# Editing a nanobody against a Cyclobacterium thioredoxin family protein

Target, a thioredoxin family protein from Cyclobacterium: MEIMEPLTLKKYLNENPAVLIYFFGEGCGVCQVLYPKIKKLITDEFPKIDLLKLDAGHHLKLAAQLRMLSVPGILLFMEGKEVFRSNGLVSITDIQAQIARPYGFLYGE

Starting nanobody, numbered sequentially rather than by an antibody scheme: DVQLVESGGGLVQPGGSLRLSCAASESYFSFYPMAWYRQGPGEQRELVAVIIGRRFKIYADSVKGRFTISRDNAKNMVYLLMSNLRPEDTAVYYCNRGSSGPWGQGTQVTVSS

Folding the sequences together gives this model.
Amino acid sequence: MEIMEPLTLKKYLNENPAVLIYFFGEGCGVCQVLYPKIKKLITDEFPKIDLLKLDAGHHLKLAAQLRMLSVPGILLFMEGKEVFRSNGLVSITDIQAQIARPYGFLYGE
Amino acid sequence: DVQLVESGGGLVQPGGSLRLSCAASESYFSFYPMAWYRQGPGEQRELVAVIIGRRFKIYADSVKGRFTISRDNAKNMVYLLMSNLRPEDTAVYYCNRGSSGPWGQGTQVTVSS
């Protein structure tokens, strides 16, 4: 059984209220620079979000189903639904703002 | 670079219990899905259990209800608690992030009377 098949992802997203998926690729310099910023943002400011790191090269079927066109890819799911995505060209401040509103709505306050 | 070490195997009687541990570097472990695999004598390596995120778990049918996977993110550890062991559970057990990284040496579990 593959660890992260599309059906497995659907079940995971349905059972976890908030998931942020970080897609990266081997040799992606932007991915290496951005990941620590995303990790710090989620762990410090949005601790109820499950952060999931996935290698796009090892998840081609999943990436295709999610219409992941390039790396890095940042996808936020809440209550099983995609609420936003980013390709890493926006600032970390913009990403924070896009997470903050749905996070506050879901968890209160 | 990326290192992982499995431990906790041993010889146990049928019906017994063992807890396997997988110690990994932060870069191998942090926020990846993690899995246990096993390979019996003359057999192919097979998936046993997966943990995705904090608590989402999937088990092979052959081990459901008997094995529990868990992780400690602060220590970069993955565990496999094995209960009610059977002779067919005899294998080398491996921890991995879904074949997307190097494999460890594994830890031998032998279940015999």

All structures and binding outcomes here were computed, and none was measured.

## Step 1: asparagine in place of Phe31, histidine in place of Tyr32

These CDR1 edits were a predicted gain for binding and entered the working design. Phe31 had rested against target Lys39 and Leu51. Asn31 gave up the lysine contact but hydrogen-bonded to target Tyr35 and the Leu51 backbone, while His32 still lay against target Phe24 and Lys53. Neighbouring Ser30 gained hydrogen bonds to target Tyr35 and Lys39, so a richer polar network probably helped.

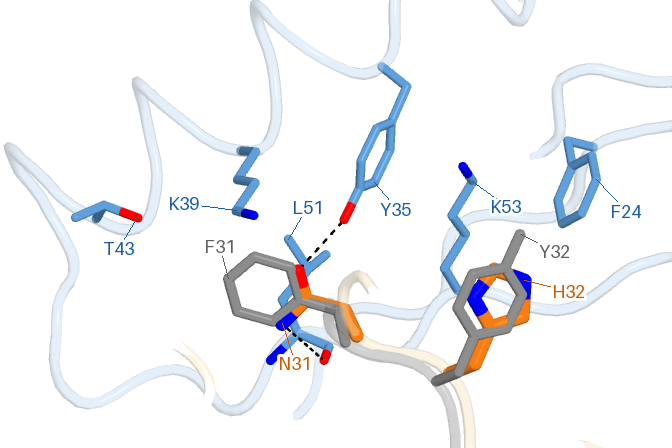
Asn31 and His32 near target Tyr35, Leu51 and Lys53, with old side chains gray, new ones orange and target residues blue. Here and below, any dashes link polar atoms that lie close in one sampled model; the text goes by what most predictions agree on, which may be fewer bonds.

## Step 2: valine in place of Pro33 and of Phe56

This pair greatly weakened the predicted interaction and was dropped. In CDR1, Pro33 had nestled against target Ile3, Leu52 and Leu54; in CDR2, Phe56 had covered the target helix at Lys11, Tyr12 and Glu15. The variant could not be placed reliably. Valine lacks both proline's rigidity and phenylalanine's broad face, so either edit could have been responsible.

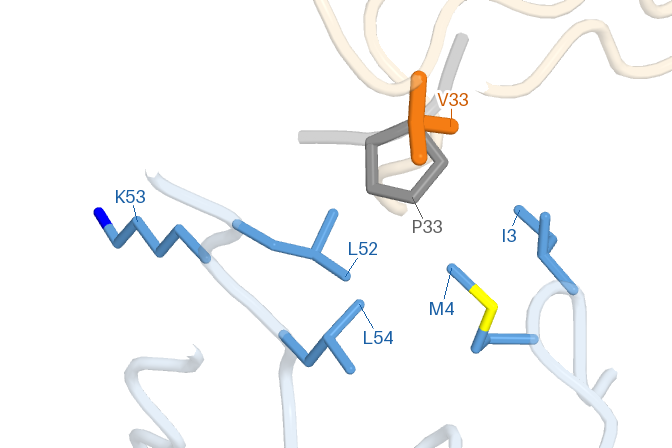
Valine in place of Pro33, near target Ile3, Leu52 and Leu54.

## Step 3: serine in place of Asn31, isoleucine in place of Pro33 and of Ser99

Together these edits severely impaired modelled binding and were discarded. No trustworthy complex emerged. Serine may have been too short for Asn31's hydrogen bonds, and isoleucine may have distorted the loop at 33. Ser99, in CDR3, had only grazed target Glu2.

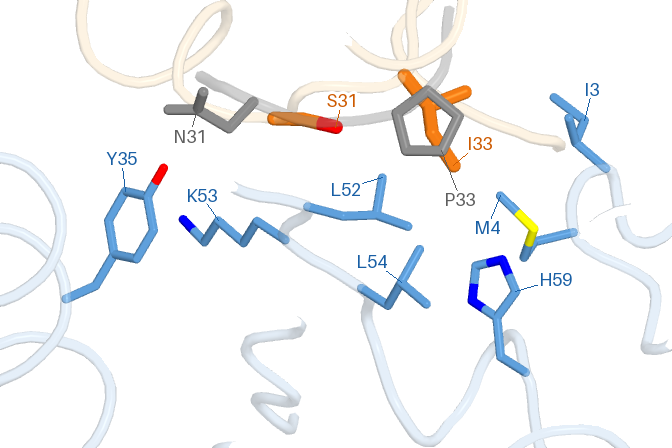
Ser31 and Ile33 near target Ile3, Tyr35 and Leu54.

## Step 4: alanine in place of Glu26, lysine in place of Arg54

Relative to the working design, these edits weakened the predicted association and were not kept. Ala26 lost the CDR1 salt bridge to target Lys39. In CDR2, Lys54 kept hydrogen bonds to target Pro47 and Asp50, but lost arginine's salt bridge to Asp50 and its bond to the target Ile49 backbone. Positive charge alone evidently did not reproduce arginine's forked bonding group.

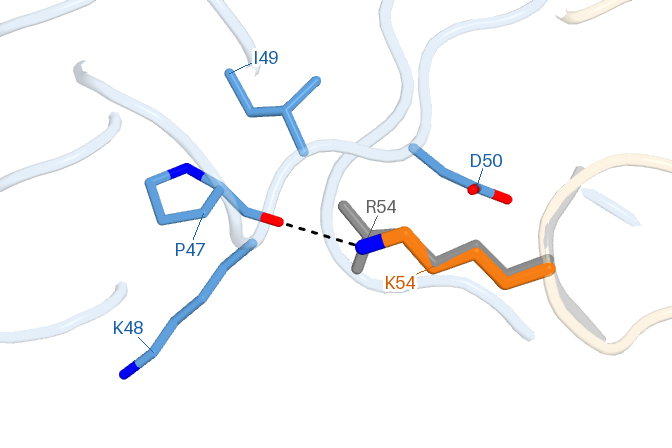
Lysine in place of Arg54, near target Pro47, Ile49 and Asp50.

## Step 5: tryptophan in place of Asn31, phenylalanine in place of Val50

This combination was roughly binding-neutral in the prediction, and the working design stood. Trp31 exchanged asparagine's side-chain hydrogen bonds for packing on target Lys39, keeping the Leu51 contact. In CDR2, Phe50 touched target Ile3 as valine had, while Pro33 lost touch with it. Both sites seemed to have room for a ring.

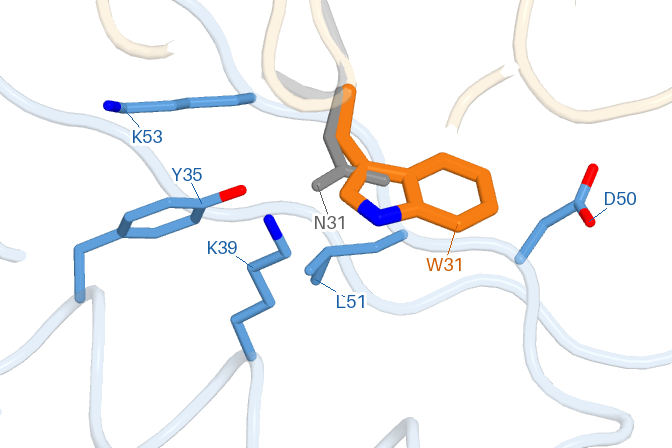
Tryptophan in place of Asn31, near target Tyr35, Lys39 and Leu51.

## Step 6: tyrosine in place of Gly53, isoleucine in place of Phe56

These CDR2 edits sharply weakened the computed interaction and were rejected. The binder's position became uncertain. Gly53 had skimmed target Tyr12, Asp50 and Leu52, where a ring might not fit, and isoleucine removed the aromatic face that had met the target helix.

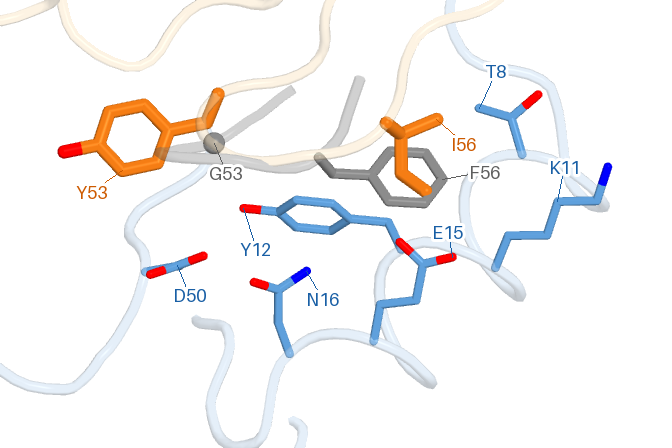
Tyr53 and Ile56 near target Tyr12, Glu15 and Asp50.

## Step 7: isoleucine in place of Ala35, methionine in place of Arg54, asparagine in place of Phe56

This trio badly impaired predicted binding and was set aside. With no dependable structure, the causes could only be inferred: isoleucine may have crowded Ala35's contact with target Ile3, methionine could not form a salt bridge to target Asp50, and asparagine offered the helix little nonpolar surface.

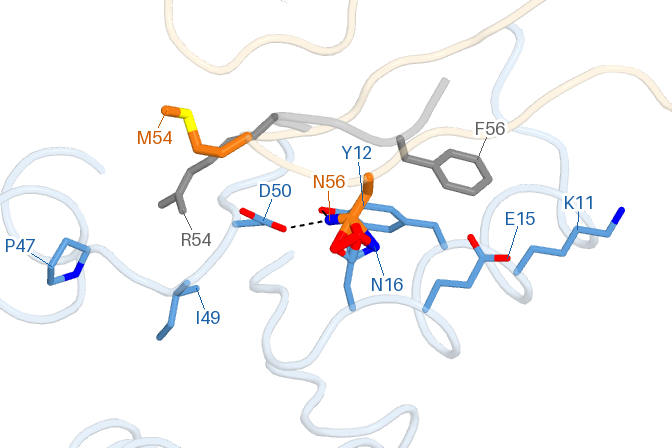
Met54 and Asn56 near target Tyr12, Glu15 and Asp50.

## Step 8: phenylalanine in place of Asn31 and of His32

Compared with the working design, the two rings weakened the modelled association and were not adopted. Phe31 lay against target Lys39 and Leu51, and Phe32 kept histidine's packing partners. Asn31's side-chain hydrogen bonds vanished, as did those from Ser30 to target Tyr35 and Lys39. New packing elsewhere apparently did not compensate.

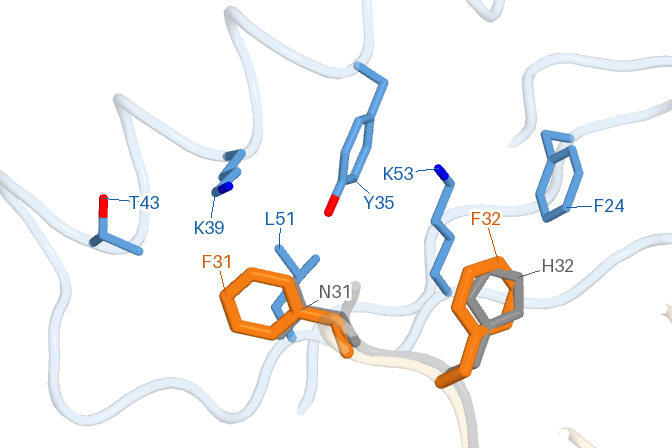
Phe31 and Phe32 near target Phe24, Lys39 and Leu51.

## Step 9: aspartate in place of Glu26, threonine in place of Asn31

These edits were a large predicted loss for binding and went no further. Both shortened a polar side chain, perhaps putting target Lys39 and Tyr35 out of reach. The complex was too uncertain to show why such modest changes cost so much.

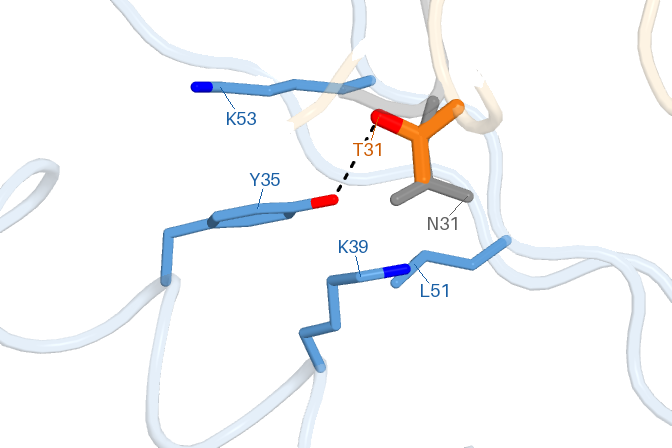
Threonine in place of Asn31, near target Tyr35, Lys39 and Leu51.

## Step 10: phenylalanine in place of His32, valine in place of Gly53, histidine in place of Arg97

This set greatly weakened the predicted interaction and was abandoned. Phe32 packed as histidine had, and CDR3 residue 97 still only brushed the target. Val53 pressed against target Asp50 and Leu52, while Glu26 lost its salt bridge and Ser30 both hydrogen bonds, although Asn31 picked up target Lys39. Added bulk at 53 may have shifted the binder.

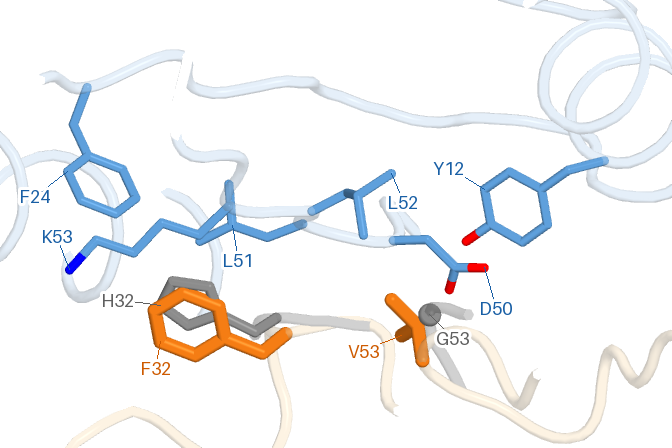
Phe32 and Val53 near target Phe24, Asp50 and Leu52.

## Step 11: asparagine in place of Pro33, aspartate in place of Phe56

The pair severely impaired computed binding and was dropped. No credible binding arrangement was found. Asparagine would have brought a polar group to the target's nonpolar Ile3, Leu52 and Leu54, and aspartate a like charge near target Glu15.

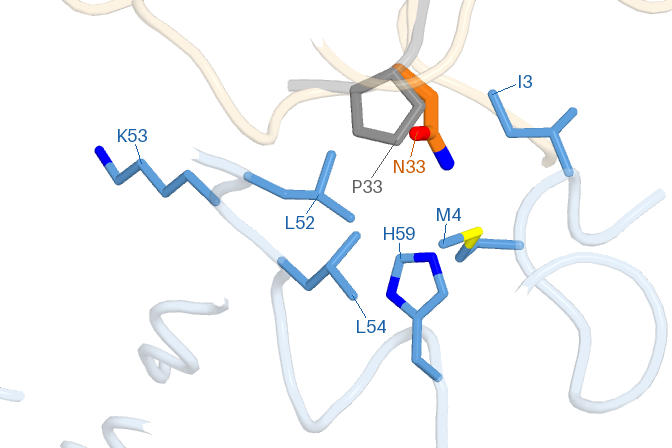
Asparagine in place of Pro33, laid onto the earlier design's pose near target Ile3, Leu52 and Leu54.

## Step 12: tyrosine in place of Ser30 and of Phe56

Against the working design, the tyrosines greatly weakened the predicted association and were rejected. Tyr30 leaned on target Lys53, giving up serine's hydrogen bonds to target Tyr35 and Lys39. Tyr56 still met target Tyr12 and Glu15 but no longer Lys11. Either loss could have contributed.

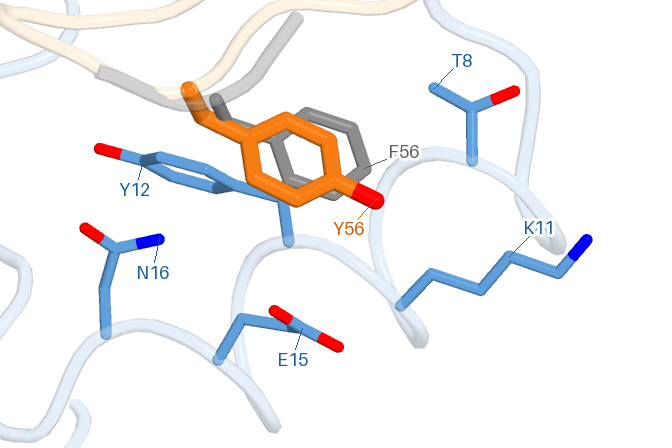
Tyrosine in place of Phe56, near target Lys11, Tyr12 and Glu15.

## Step 13: threonine in place of Ser30, lysine in place of Pro33

These edits were a heavy loss for modelled binding and were discarded. The variant had no reliable placement. Threonine retained a hydroxyl, whereas lysine would have put a charge in proline's nonpolar site, making it the likelier, though unproven, cause.

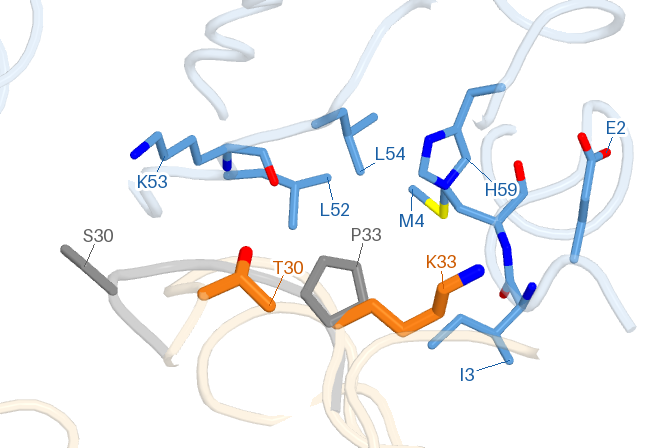
Thr30 and Lys33, laid onto the earlier design's pose near target Ile3, Leu52 and Leu54.

## Step 14: leucine in place of Phe29, aspartate in place of Ser30, tyrosine in place of Gly98

This trio strengthened the predicted interaction and joined the working design. Asp30 kept the hydrogen bond to target Tyr35 and formed a salt bridge with target Lys39. Where glycine had made no lasting contact, Tyr98 in CDR3 lay against target Asp55, His58 and His59, and adjacent Ser99 now hydrogen-bonded to target Glu2. Residue 29 had no stable contact before or after. Charge pairing and added surface plausibly both helped.

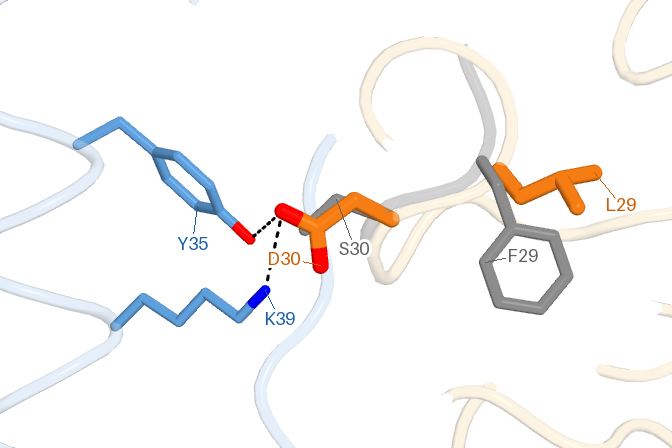
Leu29 and Asp30, shown with target Tyr35 and Lys39.

## Step 15: phenylalanine in place of Asn31 and of His32

On the updated working design, these edits improved predicted binding and were carried forward. Phe31 traded the hydrogen bond to target Tyr35 for packing on target Lys39 and Thr43, still touching Leu51. Phe32 kept histidine's packing but lost a hydrogen bond to the target Lys53 backbone.

The same pair had been a predicted loss in step 8, where Ser30 lost its bonds. Here Asp30 held on to target Tyr35 and Lys39 and added a salt bridge to Lys53. It may have made the rings affordable, although positions 29 and 98 also differed.

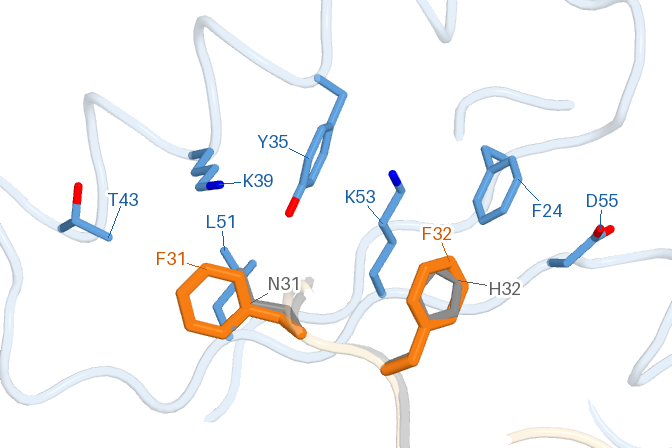
Phe31 and Phe32 near target Phe24, Lys39, Thr43 and Lys53.

## Step 16: leucine in place of Ile52, serine in place of Gly53

Relative to the working design, these CDR2 edits greatly weakened the computed association and were not kept. The binder's Leu52 still touched target Met4 and Tyr12 but exchanged target Leu52 for Ile3. Ser53 hydrogen-bonded to target Asp50, while Arg54 lost hydrogen bonds to target Pro47 and Asp50, suggesting a displaced loop.

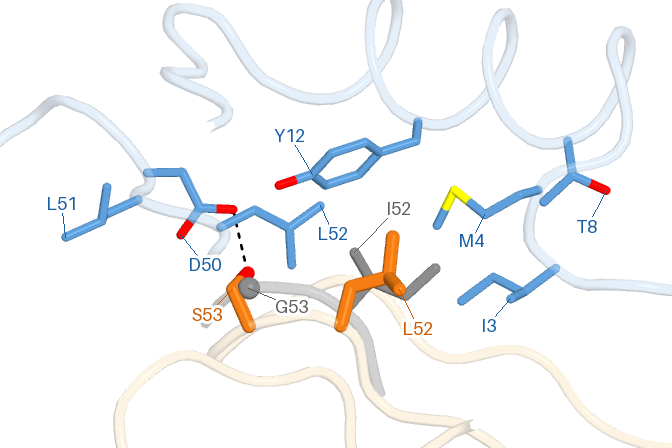
Binder Leu52 and Ser53 near target Met4, Tyr12 and Asp50.

## The resulting design

The design from step 15 was the best overall, with a confidently modelled interface and far better predicted binding than the start. It carried Leu29, Asp30, Phe32 and Tyr98, with position 31 back at its original phenylalanine.

Final sequence: DVQLVESGGGLVQPGGSLRLSCAASESYLDFFPMAWYRQGPGEQRELVAVIIGRRFKIYADSVKGRFTISRDNAKNMVYLLMSNLRPEDTAVYYCNRYSSGPWGQGTQVTVSS

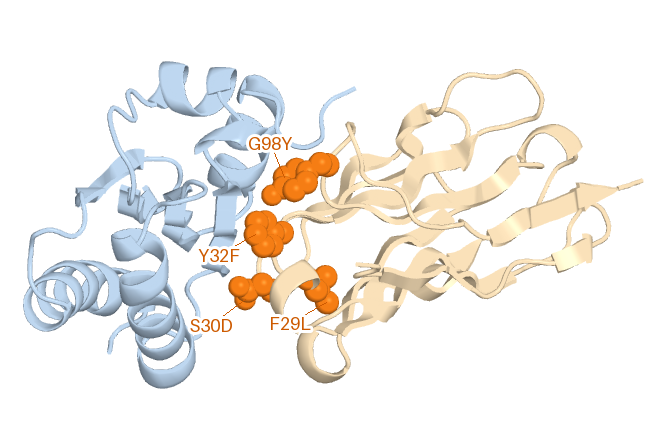
The final complex, target pale blue and binder pale orange, with side chains that differ from the start as orange spheres.

## What this target wants from a binder

The predictions favored acidic side chains facing the target's lysines: Glu26 for Lys39, and Asp30 for both Lys39 and Lys53. With Asp30 present, they preferred phenylalanines at 31 and 32, covering target Leu51 and Phe24. The backbone of binder residue 31 bonded to that of target Lys53 whether its side chain was asparagine, tryptophan or phenylalanine.

They also favored nonpolar Pro33 and Ile52 against target Leu52, Arg54 paired with target Asp50, and Phe56 across the helix at target Tyr12. Tyr98 against target His58 belonged to a favorable combination.

The changes to avoid, by these predictions, were replacing Pro33 or Phe56, adding a side chain at Gly53, and giving up the salt bridges of Glu26 and Arg54. Because edits always came in groups, these were patterns across variants, and no single position's effect was isolated.